# Reading a minibinder interface one side chain at a time

The target was a cyclodeaminase/cyclohydrolase domain-containing protein from unclassified Chloroflexota, represented by this sequence: MYIEKSVAEFLDRLASSNPTPGGGSGAALGGALAASLISMVCNLTIGKKGYEAVQEAMSNLLIRSEALRKELPQLLEADMRVYGKVMETYRLPRKTAEEKQAQQEAMQDALKEASRVPLTIAERCGQLVELALPAAEMGNQWAVSDAGVAAFLAEASMHAALLNVYINLASITDKGFVDETLTHIQTITEGKGELKEQVVTIVREKIGG

The starting design was a 70-residue minibinder: SENEKDKERLFELAKEMFFAGKRGNLKGFVDALKRFHDVEDKYAERNGGEDISDEEIDRIYEEALEEINK

Co-folded model of the target and the binder:
């Protein structure tokens, strides 16, 4: 499991000619970093003198960021597994008409699965953009820049994951699946750029700009 | 010959297929695989419905993988 290896080892493999990890796993890791930073802001705020009014909000935020911080590394591993499933389709038998059809169906099913994982990564990163706002507004002032970093990483990672979704959609023949996925992308991305800019504005104001 | 041209084309498509796969380009992989299958089907049509043997296809795949791993 890549998530159990050192950061250096992961980066070495990402930088290599190996097909996995690819850019989609980079997006999952970027999201995990964003979640970690939001959790850090929460942990630096919970129990801190002067922040009594935000304790419930910070505790709820921490629950959400911790769930995402734990899930995104799992999505990294899932992304590599579904890639392998697509790569295995060229080995399926093709001697009969039934076998040719079965191979095509297996390839299409694998491509759909391969699209769902990066879509899930993008959706989770979109949620992290949302979580960065309360972190910036209510979190420990000494960590406010970390909320800003989380917003940048989350938004960038959301868009990075969507590139893998778009690439895979180009190979899927089920128009219903494609249309549903494109609608979901619109829902994921709507308003997120503006929200990130709102977070950045708060952060810059609190830093002393 | 046409049969040899087909085998040469299969080799080039397998290279494209595996190169795209190694780079994480699933669209490129799928597109090349579809073209690979089209050439296989045309070969069969020209040869009385007889497909290129599994052994020859495995050899083409092995040679293509070796080439892109240089």
């Amino acid at each position: 499991m890549y998530i159990e290896k050192s950061v250096a080892e992961f980066l070495d493999r990402l930088a290599s000619s190996n097909p996995t990890p690819g850019g989609g796993s980079g997006a999952a890791l970027g999201g995990a970093l964003a979640a970690s930073l939001i959790s850090m802001v929460c942990n630096l705020t919970i129990g801190k003198k002067g922040y009594e009014a935000v304790q419930e909000a910070m505790s709820n935020l921490l629950i959400r960021s911790e769930a995402l911080r734990k899930e995104l590394p799992q999505l990294l591993e899932a992304d590599m597994r579904v890639y392998g499933k697509v790569m295995e389709t060229y080995r399926l038998p093709r001697k009969t008409a039934e076998e040719k059809q079965a191979q095509q169906e297996a390839m299409q099913d694998a491509l759909k699965e391969a699209s769902r994982v990066p879509l899930t990564i993008a959706e989770r990163c979109g949620q992290l953009v949302e979580l960065a706002l309360p972190a910036a507004e209510m979190g420990n002032q000494w960590a406010v820049s970390d909320a800003g970093v989380a917003a940048f990483l989350a938004e960038a990672s959301m868009h990075a994951a969507l590139l893998n979704v778009y690439i895979n959609l180009a190979s899927i023949t089920d128009k219903g699946f494609v249309d549903e996925t494109l609608t979901h992308i619109q829902t994921i991305t709507e308003g997120k750029g503006e929200l990130k800019e709102q977070v950045v504005t708060i952060v810059r104001e609190k830093i002393g700009g | 010959s046409e049969n040899e041209k087909d085998k040469e084309r299969l080799f080039e498509l397998a290279k494209e297929m595996f190169f795209a796969g190694k780079r994480g380009n699933l669209k490129g992989f799928v597109d090349a695989l579809k073209r690979f299958h089209d050439v296989e089907d045309k070969y069969a049509e020209r040869n009385g419905g007889e497909d290129i043997s599994d052994e020859e296809i495995d050899r083409i795949y092995e040679e293509a993988l070796e080439e892109i791993n240089k």

The site was mostly helical. Target Y83, V86, M87, Y90, M107 and L111 offered an aromatic and hydrophobic surface, with basic R94, K95 and K100 nearby. The three-helix binder met it mainly through helix 2. All structures and binding effects described here were computed, not measured. Each round mutated the best binder so far, called the reference, and was judged against it.

## The surface around target Y90

Round 1 made F18L/F29M. Binder F18, in helix 1, had packed on target Y90, and F29, in helix 2, on target V86, M87 and Y90. When introduced into this binder, the pair was predicted to impair binding. L18 only grazed the target, while M29 lay against target Y83, V86 and M87. Neither packed on Y90, and binder M17 lost it too, suggesting that the rings had helped hold that tyrosine.

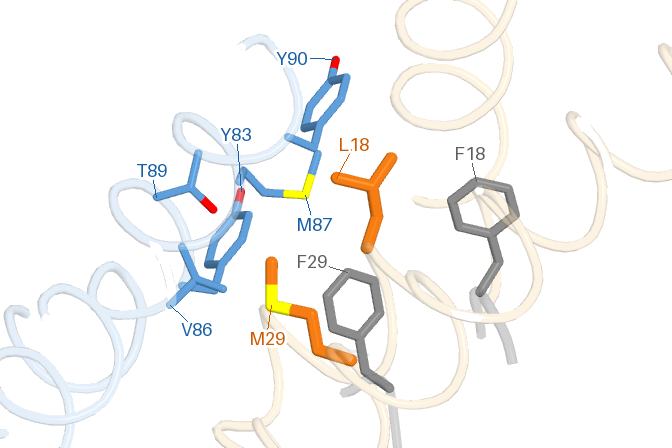
F18L/F29M near target Y83, V86, M87 and Y90, with old side chains gray, new ones orange and target residues blue. Throughout, dashed lines are the polar contacts of just the one model drawn; a bond that most other predictions lack is treated as absent in the text.

Round 2 tried M17I/F29V on the starting design. Both M17, in helix 1, and F29 had rested against target Y90. For predicted binding, the combination was harmful, and no reliable pose emerged. Shorter, β-branched side chains may have lacked the necessary reach, though their effects could not be separated.

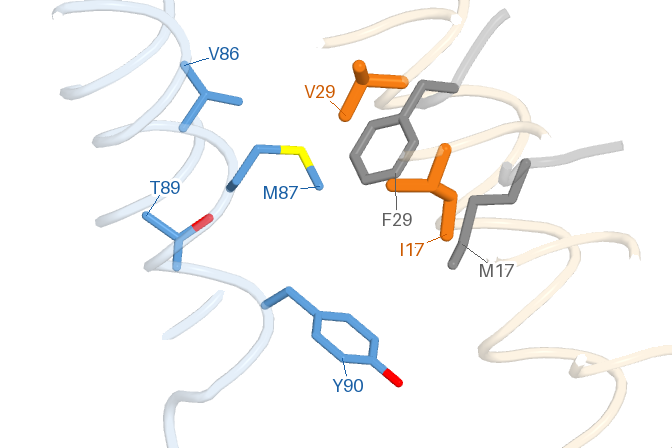
M17I/F29V near target V86, M87, T89 and Y90.

Round 3 combined R23Q/F29Y. R23, in helix 1, had brushed target S16 and S17, while F29 covered target V86, M87 and Y90. This pair improved predicted affinity and became the reference. Q23 only grazed target P19. Y29 kept the packing and added hydrogen bonds to target T89 and the backbone of V86, M87 and Y90. A hydroxyl on an already well-placed ring was a plausible explanation, but neither mutation was tested alone.

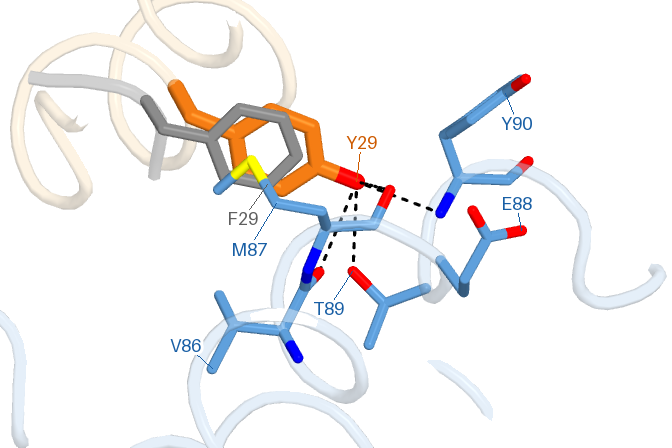
F29Y beside target V86, M87, T89 and Y90.

## The target's P19 loop and the Y90 flank

Round 4 made K22Q in helix 1, where the lysine had skimmed target S17, N18 and P19. With this mutation, recognition of the target was expected to continue essentially unaltered, so the reference stayed. Glutamine skimmed the same loop, suggesting that the positive charge contributed little.

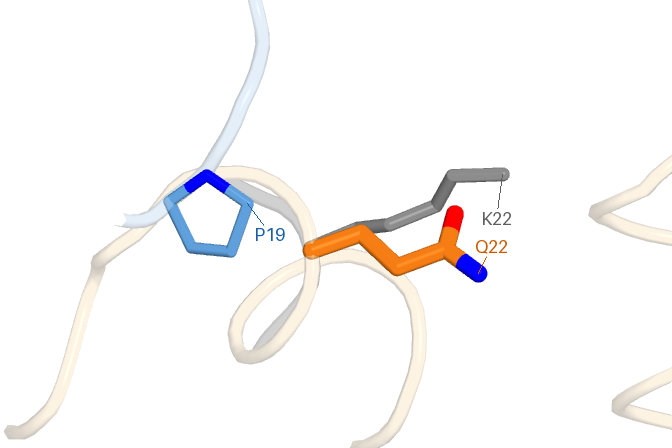
K22Q near target P19.

Round 5 paired K22D/L33S. K22 had lain at the edge of that loop, and L33, in helix 2, against target Y90. The change hurt predicted binding badly, leaving no dependable pose. Serine could have left a gap in the hydrophobic packing, although the new negative charge might also have mattered.

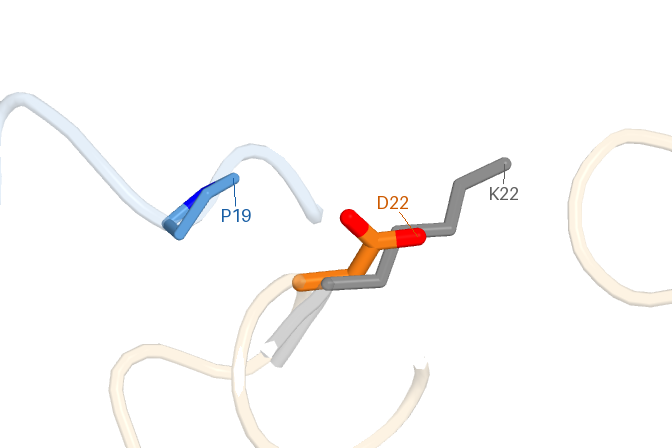
K22D near target P19.

Round 6 tested L65M in helix 3, at a position without sustained target contact. In the computational screen, it was predicted to leave binding about the same, and it was not kept. Methionine made no lasting contact either, which probably explained the indifference.

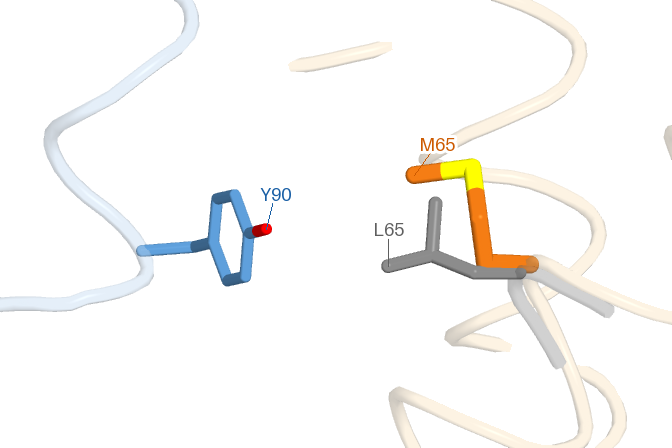
L65M near target Y90.

## The polar patch at target R94

Round 7 introduced F18L/H37M. F18 had packed on target Y90, and H37, in helix 2, on target R94. Together they were predicted to impair binding severely, and the binder could not be placed with confidence. Losing a ring beside Y90, losing polar groups beside the arginine, or both could have been responsible.

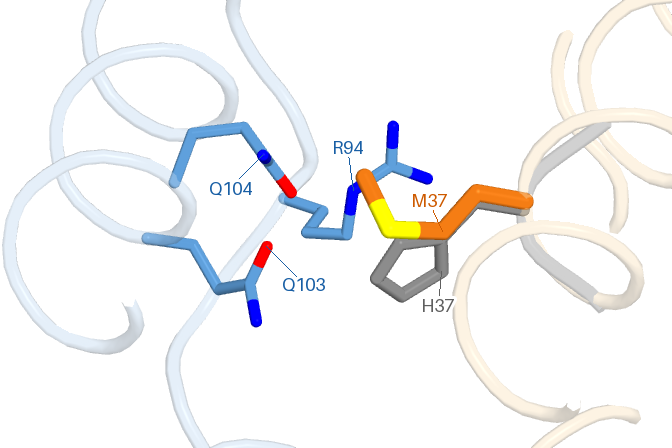
H37M near target R94, Q103 and Q104, with the variant superimposed on the earlier design's pose.

Round 8 made H37N alone, again replacing the histidine against target R94. For modelled binding this was beneficial, and the variant became the reference, carrying R23Q/F29Y/H37N. N37 still packed on R94 and also hydrogen-bonded to target R94 and Q103. An amide can both donate and accept hydrogen bonds, and this short one apparently sat well between its partners.

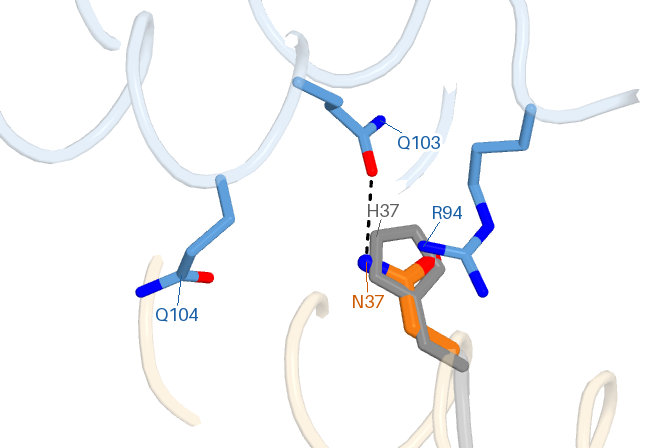
H37N beside target R94, Q103 and Q104.

Round 9 tried K27V/N37K. K27, in helix 2, had lightly touched target A170 and S171, while N37 bonded to target R94 and Q103. The pair sharply weakened predicted affinity and gave no trustworthy pose. A long, positive lysine was probably unwelcome beside an arginine, though K27V could have contributed.

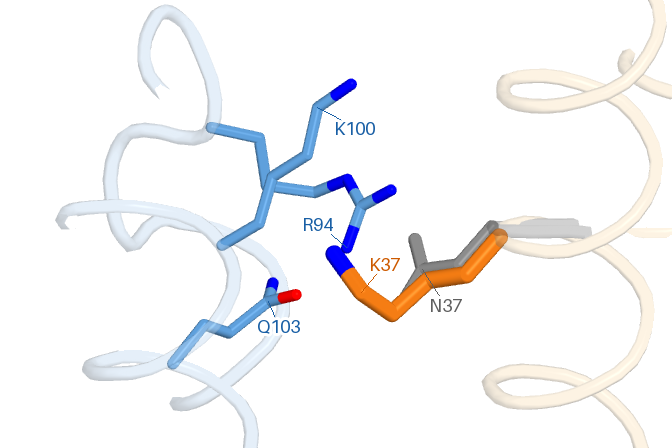
N37K near target R94, K100 and Q103, with the variant overlaid on the earlier design's pose.

Round 10 made D41A/D54P. D41, in helix 2, had formed salt bridges with target R94 and K100, and D54, in helix 3, had packed and paired with target K95. With both mutations, recognition was expected to deteriorate greatly. Neither new residue held a contact, and binder N37 stopped packing on R94, although binder F36 and Y61 picked up contacts with it. Removing acids from a basic patch was the likely cost, and proline may also have disturbed its helix.

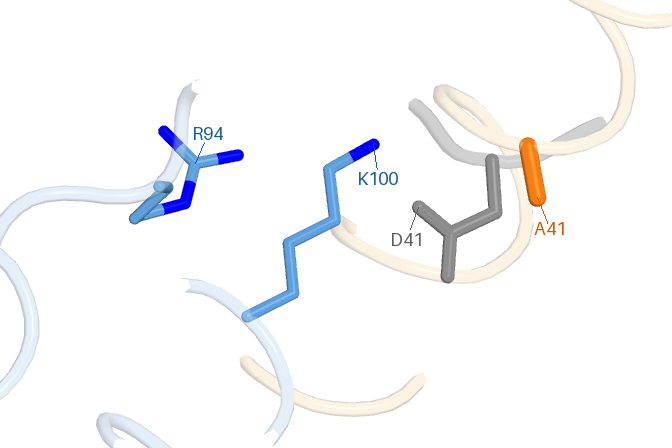
D41A near target R94 and K100.

## The binder's aromatic positions

Round 11 tested Y29V/L65V. Y29 had packed and hydrogen-bonded along target V86 to Y90, whereas L65 just brushed Y90. The change hurt predicted binding heavily. V29 retained only packing on target M87, and V65 had no lasting contact. The missing ring and hydroxyl seemed the likelier cause, although L65V was never tested separately.

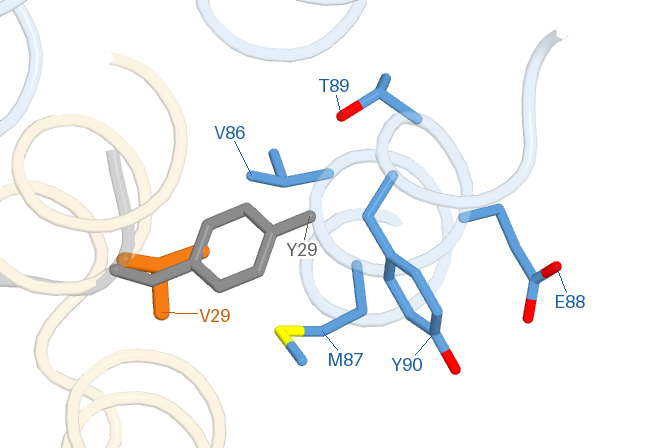
Y29V beside target V86, M87, T89 and Y90.

Round 12 made F18Y, adding a hydroxyl to the ring that lay on target Y90. In the screen, this was predicted to weaken binding. Y18 kept the packing and even hydrogen-bonded to Y90, so the contacts did not explain the loss. Perhaps the new bond failed to repay the cost of taking the hydroxyl out of water.

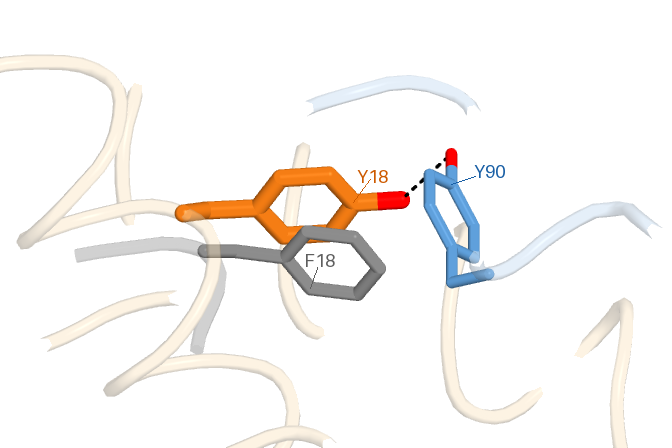
F18Y beside target Y90.

## Helix 2 and the interface edges

Round 13 combined N37Q/D54Q. N37 had bonded to target R94 and Q103, and D54 had paired with target K95. When introduced, these mutations were predicted to impair binding. Q37 packed on R94 but hydrogen-bonded only to Q103, Q54 scarcely reached K95, and binder Y29 lost its bond to target T89. The longer amide may have fitted less well, though its effect was entangled with the lost acid.

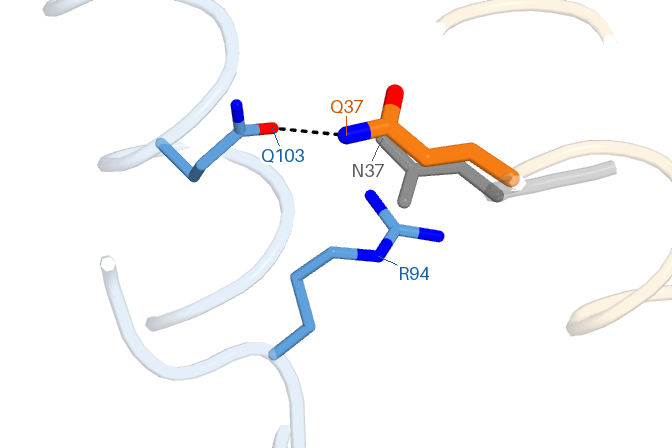
N37Q beside target R94 and Q103.

Round 14 made L33E, replacing the leucine against target Y90. For predicted binding, this was very harmful, and no credible pose remained. Burying a carboxylate in hydrophobic surroundings was probably too costly, even with target R94 nearby.

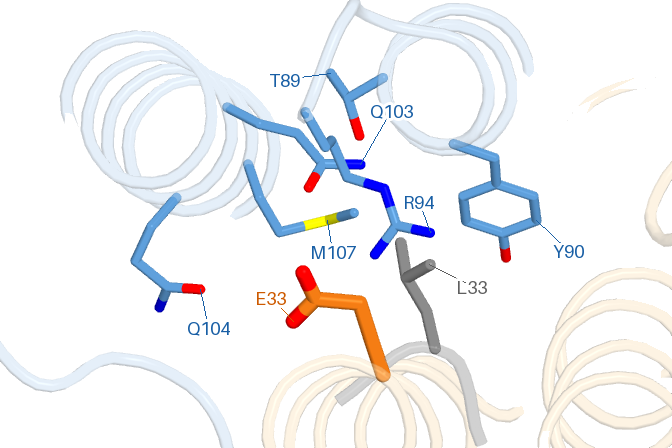
L33E near target Y90, R94, Q103 and M107.

Round 15 paired L33M/D41E. L33 had packed on target Y90, and D41 had bridged target R94 and K100. These chemically conservative mutations greatly weakened predicted affinity. M33 packed on target T89, Y90 and M107, but E41 held no steady contact, and binder N37 lost its packing on R94. Keeping the charge evidently did not preserve the salt bridges, though methionine could also have shifted the fit.

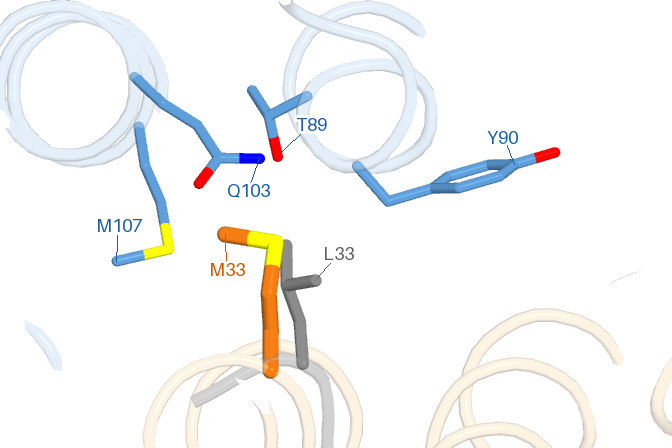
L33M beside target T89, Y90, Q103 and M107.

Round 16 tested D41F alone, at the aspartate linking target R94 and K100. Recognition was expected to deteriorate markedly. F41 merely brushed K100, and binder N37 lost both its bond and its packing with R94, while binder Y61 gained packing there. This single mutation suggested that the aspartate both complemented the basic patch and helped organize neighbouring contacts.

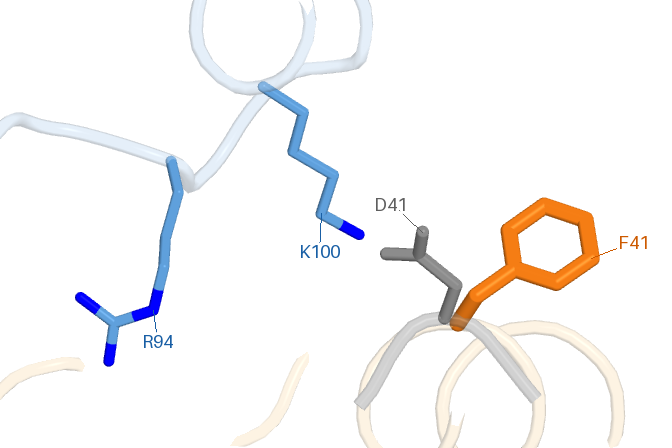
D41F near target R94 and K100.

Round 17 made K22Q/D54E. K22 had grazed target S17 and P19, while D54 packed on target K95 and formed a salt bridge with it. The change helped predicted binding, and the variant became the reference. Q22 still grazed the loop, and E54 kept the packing without the salt bridge, so these contacts did not explain the gain. K22Q had been neutral on an earlier reference, which hinted at a role for D54E without isolating it.

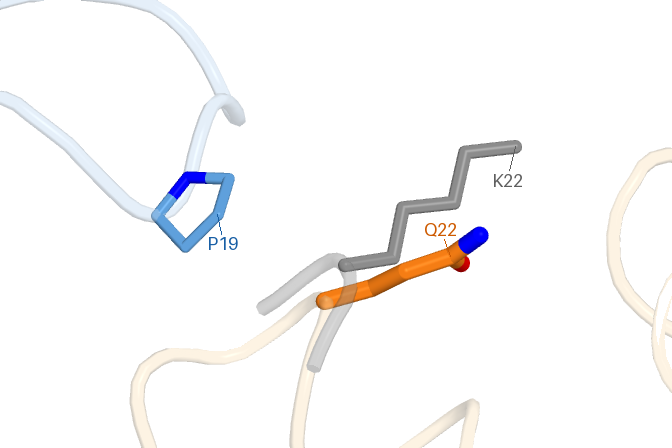
K22Q near target P19.

## What this target wants from a binder

The best design carried K22Q/R23Q/F29Y/H37N/D54E. It was predicted to bind far better than the start, with a confidently modelled interface.

Its sequence was: SENEKDKERLFELAKEMFFAGQQGNLKGYVDALKRFNDVEDKYAERNGGEDISEEEIDRIYEEALEEINK

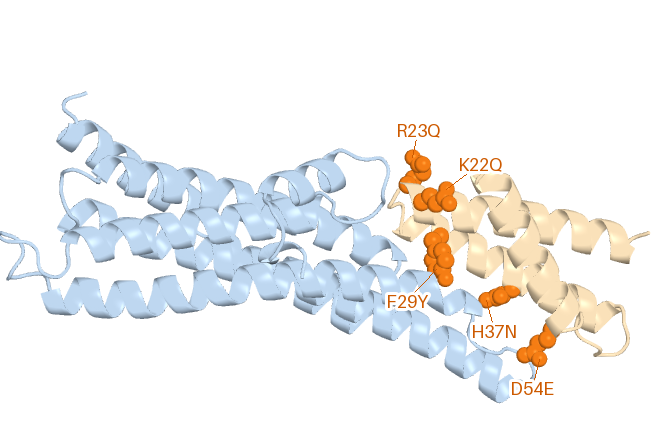
The final complex, with the target pale blue, the binder pale orange and side chains differing from the start as orange spheres.

The predictions favored surrounding target Y90 with hydrophobic and aromatic side chains: binder M17, F18, Y29, L33 and Y61. Tyrosine at 29 supplied both packing and hydrogen bonds, whereas position 18 did better with phenylalanine. Binder L26 and V30 extended the packing to target V86, M87, M107 and L111, and binder G21 made a backbone hydrogen bond to target Y83.

At the basic patch, the predictions favored a short amide at binder position 37, bonding to target R94 and Q103, and aspartate at 41, pairing with R94 and K100. Binder E40 and D51 added salt bridges to R94 and K100, respectively. Positions 22 and 65 tolerated conservative changes, and the best design had glutamate at 54 against target K95.

The clearest things to avoid, each predicted to be harmful alone, were a negative charge at 33, a bulky hydrophobe at 41 and a hydroxyl on the ring at 18. Paired mutations also argued, less directly, against losing the ring at 18 or 29 and against longer side chains at 37 or 41.